An arginine projects from a helical face of the target, with greasy side chains and several glutamates nearby. The target is the putative catalytic core of a MazG NTP pyrophosphohydrolase from Myxococcota, and the binder is a nanobody. The structures and binding effects described here are all computed predictions, not measurements.

Target sequence: MKASVIRKLAKEHTLEELEAGAESIAENETDTLGVEGDDLGEKLTHVMLAIRIVSRMNAGEDLKDAFRAEMSAVREILENE

Starting nanobody: QVQLQESGGGSVQAGGSLTLSCAASGYTYSILATGWFRQAPGKENEGVAAIYLTIGLATYADSVKGRFTISRDNAKDTVYLRMNSLKPEDTAIYYCASIKLGSPSLTEYDYWGQGTQVTVSS

Co-folded model of the target and the binder:
């Protein structure tokens, strides 16, 4: 899991695009977004965290603050990356 | 770390209904998905239903489609399994389990509850 991948997804995609991509991975085991990751679980983790960031941005946070908030909330998962 | 606790199990007649709850505590923000598994005597553990907590997407085993509904209440850190039209074949110990963020697999669950018994008599 890489924070840079998550930030890029949040910058480059709308919420609708990310949700469709997450659904395709979860239901069809197919990565339609070309997400960086070694396996489906890592790819889905990247997309789901990007969804959380974009949801904060749609509620009014800028990208930097939304990204920082989400990465702080999951720090224990990211500490080995 | 995450702890999971099931509740709502019990005995019902065939055709009856039960709702199971899976309450999560600890670092619950790290949960990617929560699912239900069941194990009947002498049988392998089988997946029943799962829900992805961020987007609310639910999946079901063919044997329970149309009868069981999985849902989430993220504010309460709780996932529910509503079981309708219960059959004797649904008799099992039901376990909730969760996949953490960063897990390499969508099929290997990282956290497990202790189980709750569901018994359906004919």
């Amino acid at each position: 899991m890489k924070a840079s991948v998550i930030r890029k997804l949040a910058k480059e995609h709308t919420l609708e695009e990310l949700e469709a991509g997450a659904e395709s991975i979860a239901e069809n085991e197919t990565d339609t977004l070309g997400v960086e990751g070694d396996d489906l679980g890592e790819k889905l983790t990247h997309v789901m965290l990007a969804i959380r960031i974009v949801s904060r941005m749609n509620a009014g946070e800028d990208l930097k603050d939304a990204f920082r908030a989400e990465m702080s909330a999951v720090r224990e998962i990211l500490e080995n990356e | 770390q995450v702890q999971l606790q099931e509740s709502g199990g019990g005995s019902v007649q065939a055709g009856g209904s039960l709702t199971l709850s899976c309450a999560a505590s600890g670092y619950t923000y790290s949960i990617l998905a929560t699912g239900w598994f069941r194990q009947a005597p002498g049988k392998e553990n089988e997946g029943v239903a799962a829900i992805y907590l961020t987007i609310g997407l639910a999946t079901y085993a063919d044997s329970v489609k149309g009868r069981f509904t999985i849902s989430r209440d993220n504010a309460k850190d709780t996932v529910y399994l509503r079981m309708n039209s219960l059959k004797p074949e649904d008799t099992a110990i039901y376990y909730c389990a969760s996949i953490k963020l960063g897990s390499p697999s969508l099929t290997e669950y990282d956290y497990w509850g202790q189980g709750t018994q569901v018994t359906v008599s004919s």

Numbering is sequential along each chain, not by an antibody scheme. Every substitution is in the binder, and each mutant is built from and compared with the template, the best design so far.

## Mutant 1

Are Y29G, T54F and S103A together enhancing, neutral or detrimental for affinity?

Prediction: Strongly detrimental. Binder Tyr29 lies against target Arg52, Glu70 and Ala73, hydrogen bonding to Glu70 and, through the backbone, to Arg52. Glycine keeps none of this. Phe54 rests on target Met48 and Arg52 but lacks threonine's hydrogen bond to Arg52, while Ala103 stays peripheral. Losing the tyrosine plausibly matters, though the substitutions cannot be separated.

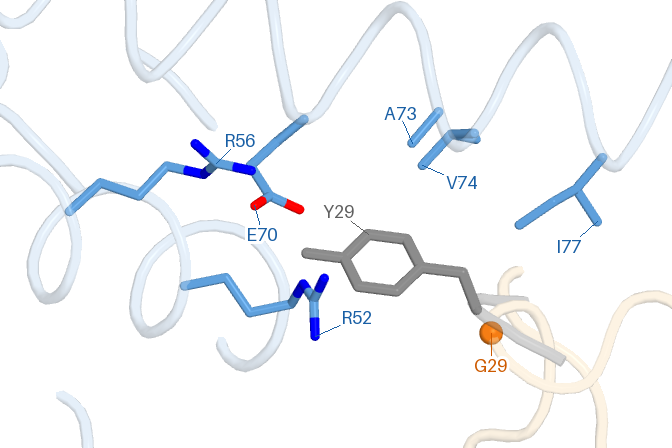
Y29G near target Arg52, Glu70 and Ala73, with the old side chain gray, the new one orange and target residues blue. Dashes in these pictures mark polar contacts in a single prediction; a bond that most other predictions lack is treated as absent in the text.

## Mutant 2

Do S30M, L101Y and S105T loosen the binder's hold?

Prediction: Yes, greatly. Met30 adds target Val74 to serine's contact with Ile77. Tyr101 keeps leucine's contacts with target Thr45 and Leu49 and adds Met48 and Arg52; Thr105 remains marginal. However, the binder shifts, and its Ile31 and Thr54 lose their hydrogen bonds to target Arg52. The added bulk may displace it.

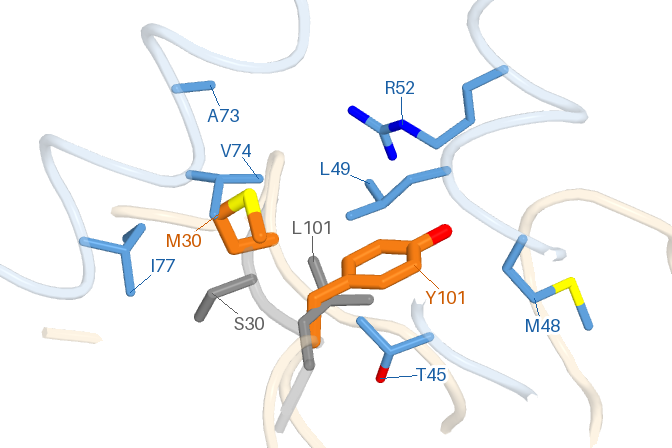
L101Y and S30M among target Thr45, Met48, Arg52 and Ile77.

## Mutant 3

Is the combination L57I, G102L and P104W an upgrade?

Prediction: No, a large downgrade. Ile57 meets target Glu23 and Glu27 as leucine does. In CDR3, Leu102 reaches target Val74, Ile77 and Leu78, and Trp104 reaches Met1, Glu42 and Thr45. These positions give up their backbone hydrogen bonds to target Thr45 and Gly41, although binder Leu101 gains one to Thr45. The larger side chains may disturb the loop's fit.

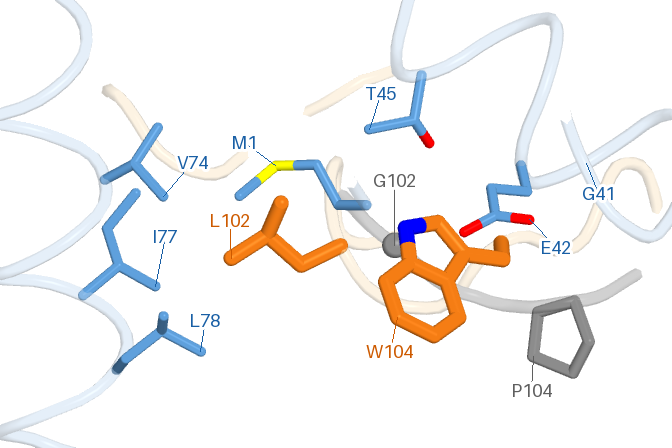
P104W and G102L near target Gly41, Thr45 and Ile77.

## Mutant 4

How do T34V, L57K and S103A affect affinity?

Prediction: They enhance it. In CDR2, Lys57 keeps leucine's contacts with target Glu23 and Glu27 and adds a salt bridge to Glu27. Position 34 has no stable contact before or after, and Ala103 only grazes the target. The new charge pairing is the likeliest explanation, despite small losses such as the backbone bond from binder Pro104 to target Gly41. All three substitutions enter the template.

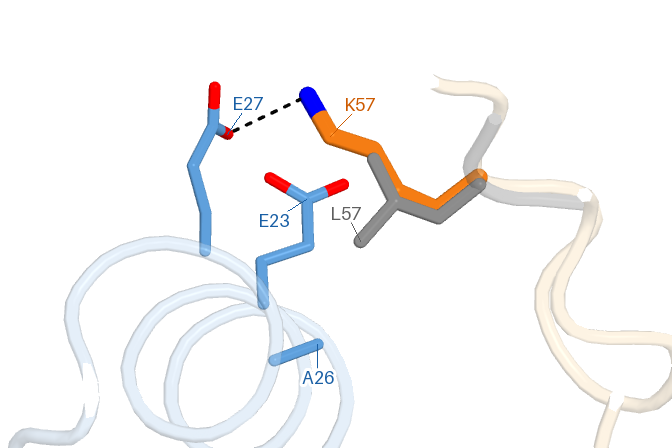
L57K beside target Glu23, Ala26 and Glu27.

## Mutant 5

Do I31L, K57L and P104R weaken the grip?

Prediction: Yes, severely. Leu31 makes a backbone hydrogen bond to target Arg52, which the template's isoleucine only brushes, and Arg104 turns a marginal position into a salt bridge with target Asp39. Leu57, however, forfeits the bridge to target Glu27, which suggests that one ion pair cannot simply stand in for another.

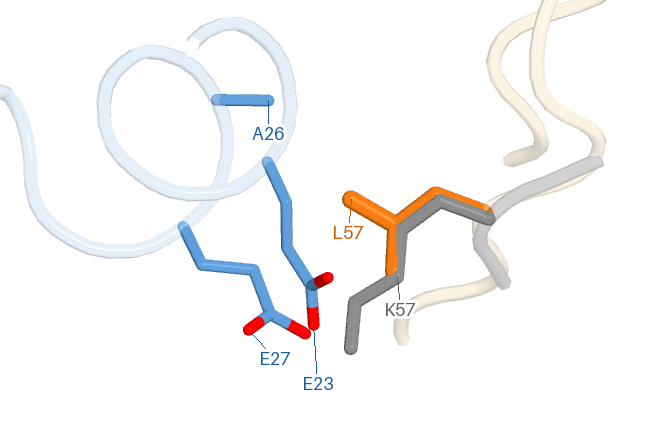
K57L beside target Glu23, Ala26 and Glu27.

## Mutant 6

Do Y29G, Y52F and K57L make a better binder?

Prediction: No, a far worse one, with no reliable binding pose. The mutant removes binder Tyr29's ring from target Arg52 and Glu70, and Lys57's charge from target Glu27. It also strips the hydroxyl from binder Tyr52, which sits on target Ala26, Leu44 and Met48. Each loss could contribute.

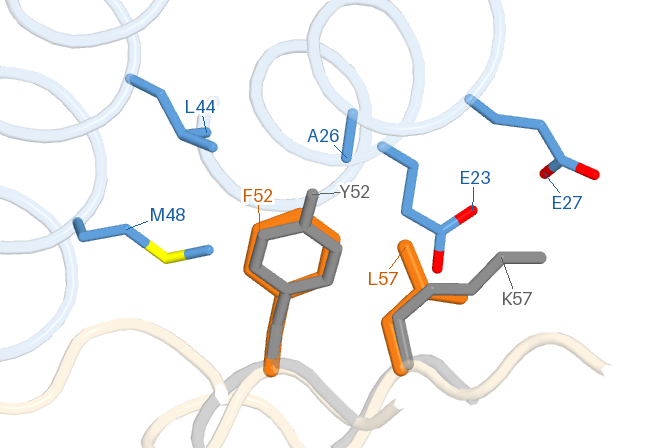
Y52F and K57L, overlaid on the template's pose, near target Glu27, Leu44 and Met48.

## Mutant 7

Is T54I enhancing, neutral or detrimental?

Prediction: Enhancing. Binder Thr54 touches target Met48 and Ile51 and hydrogen bonds to Arg52. Isoleucine gives up that bond but nestles against all three residues. It is branched like threonine yet wholly nonpolar, so covering this greasy patch appears to be worth more than the hydrogen bond. Ile54 joins the template.

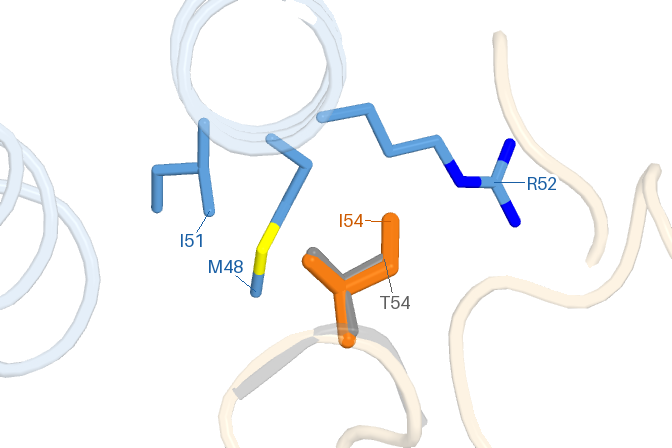
T54I against target Met48, Ile51 and Arg52.

## Mutant 8

Do L32I, I55L and L106V reduce the hold?

Prediction: Yes, drastically, and no dependable pose emerges. In the template, Leu32 covers target Leu44 and Met48, Ile55 covers Ala22 and Met48, and Leu106 covers Gly41 and Leu44. The replacements are all still nonpolar, so shape probably matters, although no single position can be blamed.

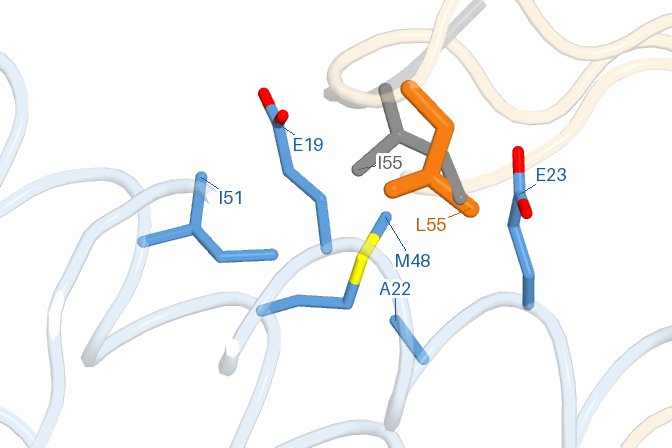
I55L near target Ala22, Met48 and Ile51.

## Mutant 9

Is K57L alone an upgrade?

Prediction: No, a large downgrade. The template's Lys57 now forms salt bridges with both target Glu23 and Glu27. Leucine still touches them but cannot pair with their charges. This isolated reversal supports lysine as a source of the predicted gain in mutant 4.

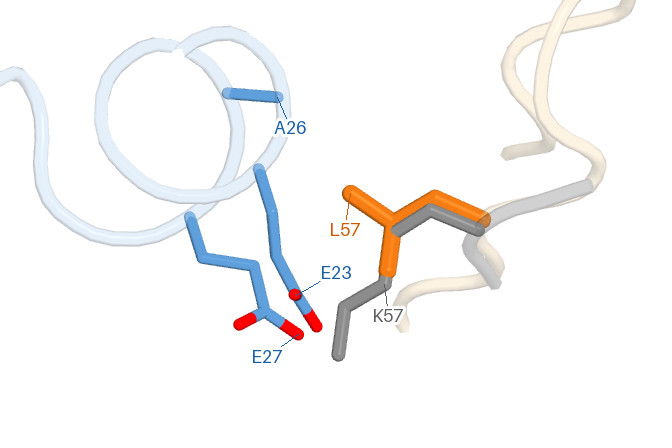
K57L next to target Glu23 and Glu27.

## Mutant 10

What do I54V, L101H and P104D do to affinity?

Prediction: They are strongly detrimental, leaving no credible pose. Valine shortens the side chain covering target Met48, Ile51 and Arg52, and histidine puts a polar ring where leucine meets target Thr45. Asp104 brings negative charge near target Asp39, which proline only skims. Poorer packing and repulsion are both possible causes.

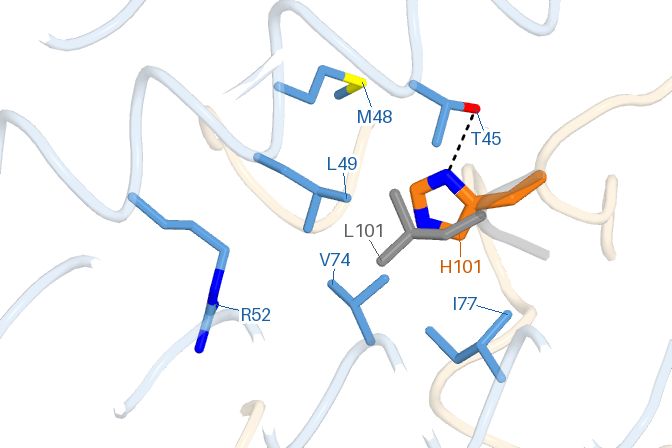
L101H near target Thr45, Met48 and Leu49.

## Mutant 11

Does G102P loosen the hold?

Prediction: Yes, greatly; the mutant finds no convincing pose. Binder Gly102 makes a backbone hydrogen bond to target Thr45. Proline restricts the backbone and has no amide hydrogen, so it probably cannot reproduce this close approach.

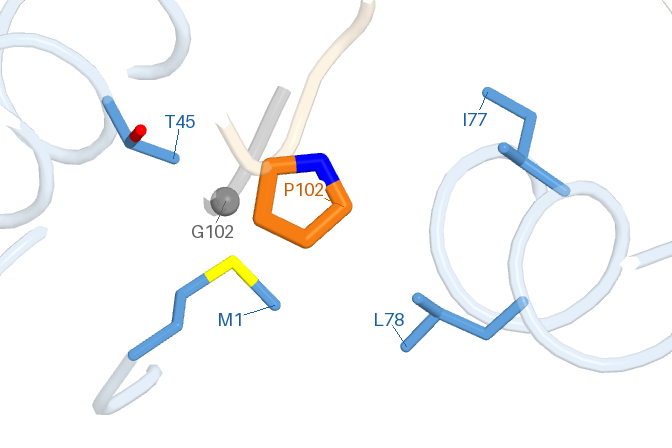
G102P near target Thr45 and Ile77.

## Mutant 12

Is K57E an improvement?

Prediction: No, a large setback, with no trustworthy pose. Glutamate replaces the lysine paired with target Glu23 and Glu27, presumably turning attraction into repulsion. Together with the leucine result, this points to a need for positive charge rather than mere polarity.

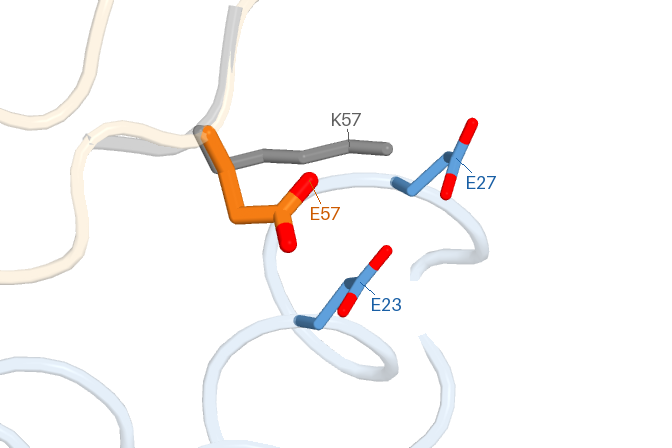
K57E, overlaid on the template's pose, beside target Glu23 and Glu27.

## Mutant 13

Is G102S enhancing, neutral or detrimental?

Prediction: Strongly detrimental, with no reliable pose. Serine is small and keeps its amide hydrogen, yet it too fails to replace the glycine bonded to target Thr45. With proline, and leucine in mutant 3, also faring badly, the loop may need glycine's backbone freedom or its lack of bulk.

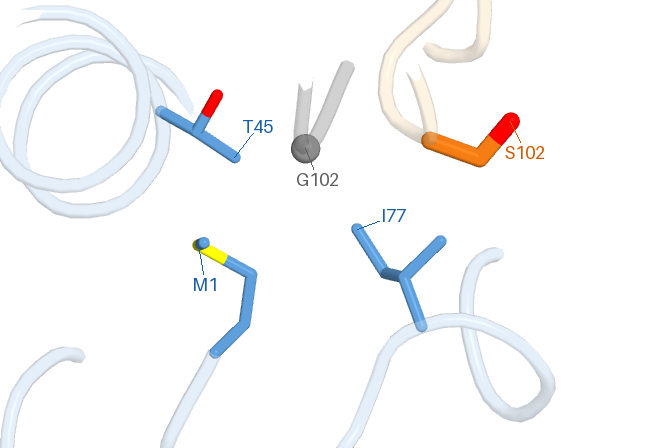
G102S, overlaid on the template's pose, near target Thr45 and Ile77.

## Mutant 14

Do Y29R, I31L and A103Q weaken the hold?

Prediction: Yes, though less severely than the other losses so far. Arg29 keeps the backbone hydrogen bond to target Arg52 and forms a salt bridge with Glu70. But it loses tyrosine's packing and brings positive charge close to target Arg52 and Arg56. Leu31 and Gln103 remain at the fringe, making position 29 the likeliest cause.

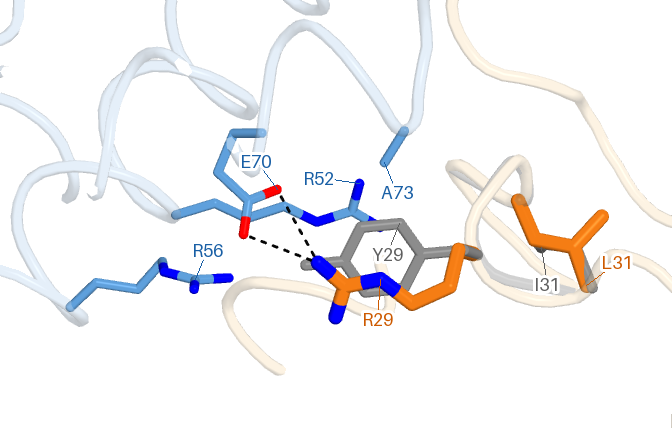
Y29R and I31L near target Arg52, Arg56 and Glu70.

## Mutant 15

Is the set I55V, A103P and L106I an upgrade?

Prediction: No, a large downgrade, without a dependable pose. Valine trims the side chain resting on target Ala22 and Met48, and Ile106 moves the branch point of the one on target Gly41 and Leu44. Pro103 stiffens the loop beside binder Gly102. As in mutant 8, changes that look conservative may spoil a close fit.

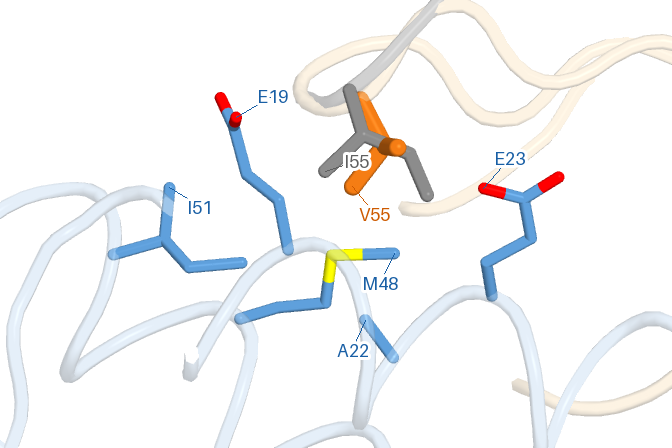
I55V, overlaid on the template's pose, near target Ala22, Met48 and Ile51.

## Mutant 16

How does L32Y affect affinity?

Prediction: It is strongly detrimental, and no convincing pose remains. Binder Leu32 fits against target Leu44 and Met48, a patch it shares with binder Tyr52. A rigid ring with a polar tip is probably too large for that space.

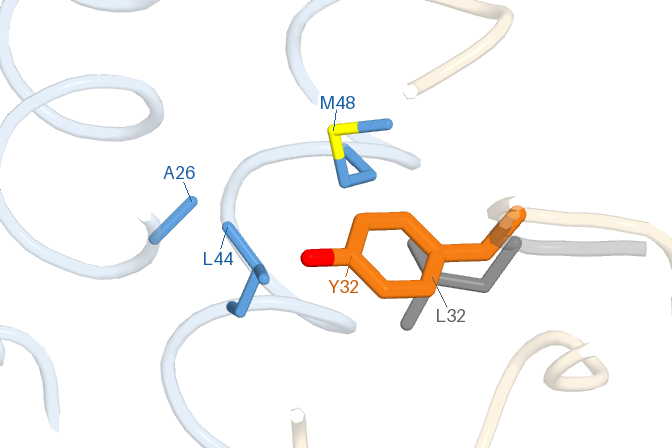
L32Y near target Ala26, Leu44 and Met48.

## Mutant 17

Do I54T, K57R and A58T reduce the hold?

Prediction: Yes, greatly. Thr54 regains its hydrogen bond to target Arg52 but undoes the favorable change of mutant 7. Arg57 keeps the salt bridge to target Glu27 and loses Glu23, while position 58 makes no lasting contact either way. Arginine is never tried alone, so its share of the loss is uncertain.

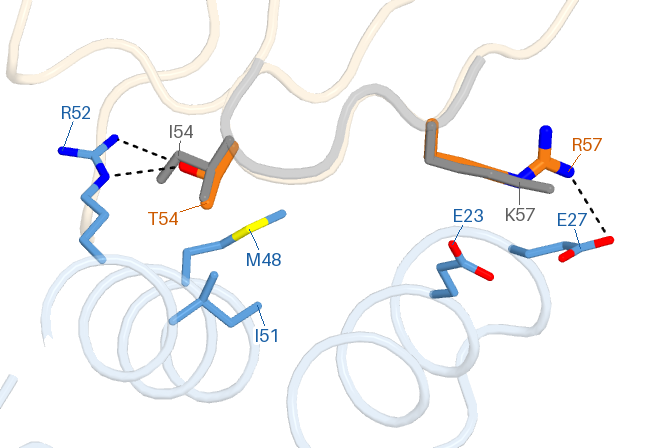
I54T and K57R near target Glu23, Glu27, Met48 and Arg52.

## What does this target want?

The best design overall is mutant 7, which carries T34V, T54I, L57K and S103A. It is predicted to bind far better than the starting nanobody, with a confidently modelled interface.

Final sequence: QVQLQESGGGSVQAGGSLTLSCAASGYTYSILAVGWFRQAPGKENEGVAAIYLIIGKATYADSVKGRFTISRDNAKDTVYLRMNSLKPEDTAIYYCASIKLGAPSLTEYDYWGQGTQVTVSS

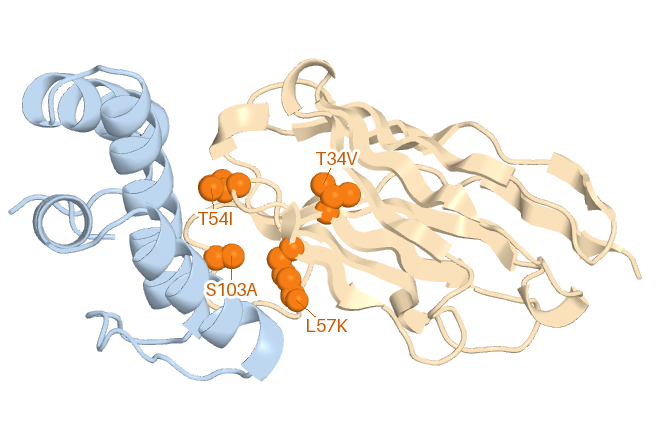
The final complex, with the target pale blue, the binder pale orange and the side chains changed from the start as orange spheres.

The predictions favor closely fitted nonpolar side chains over target Leu44, Met48 and Ile51. Binder Leu32 and Ile54 have the most direct support, while Tyr52, Ile55 and Leu106 complete the cover but are changed only in combinations.

Around this core, the predictions favor lysine at binder position 57, facing target Glu23 and Glu27, and tyrosine at 29, lying on target Arg52 and hydrogen bonding to Glu70. In CDR3 they favor glycine at 102 for the backbone bond to target Thr45, with Leu101 alongside.

They count against a neutral or acidic residue at binder position 57, an aromatic ring at 32 and any of the replacements tried at 102. Less certainly, they also disfavor positive charge at 29, extra bulk in CDR3 and reshaping the aliphatic residues at 55 and 106.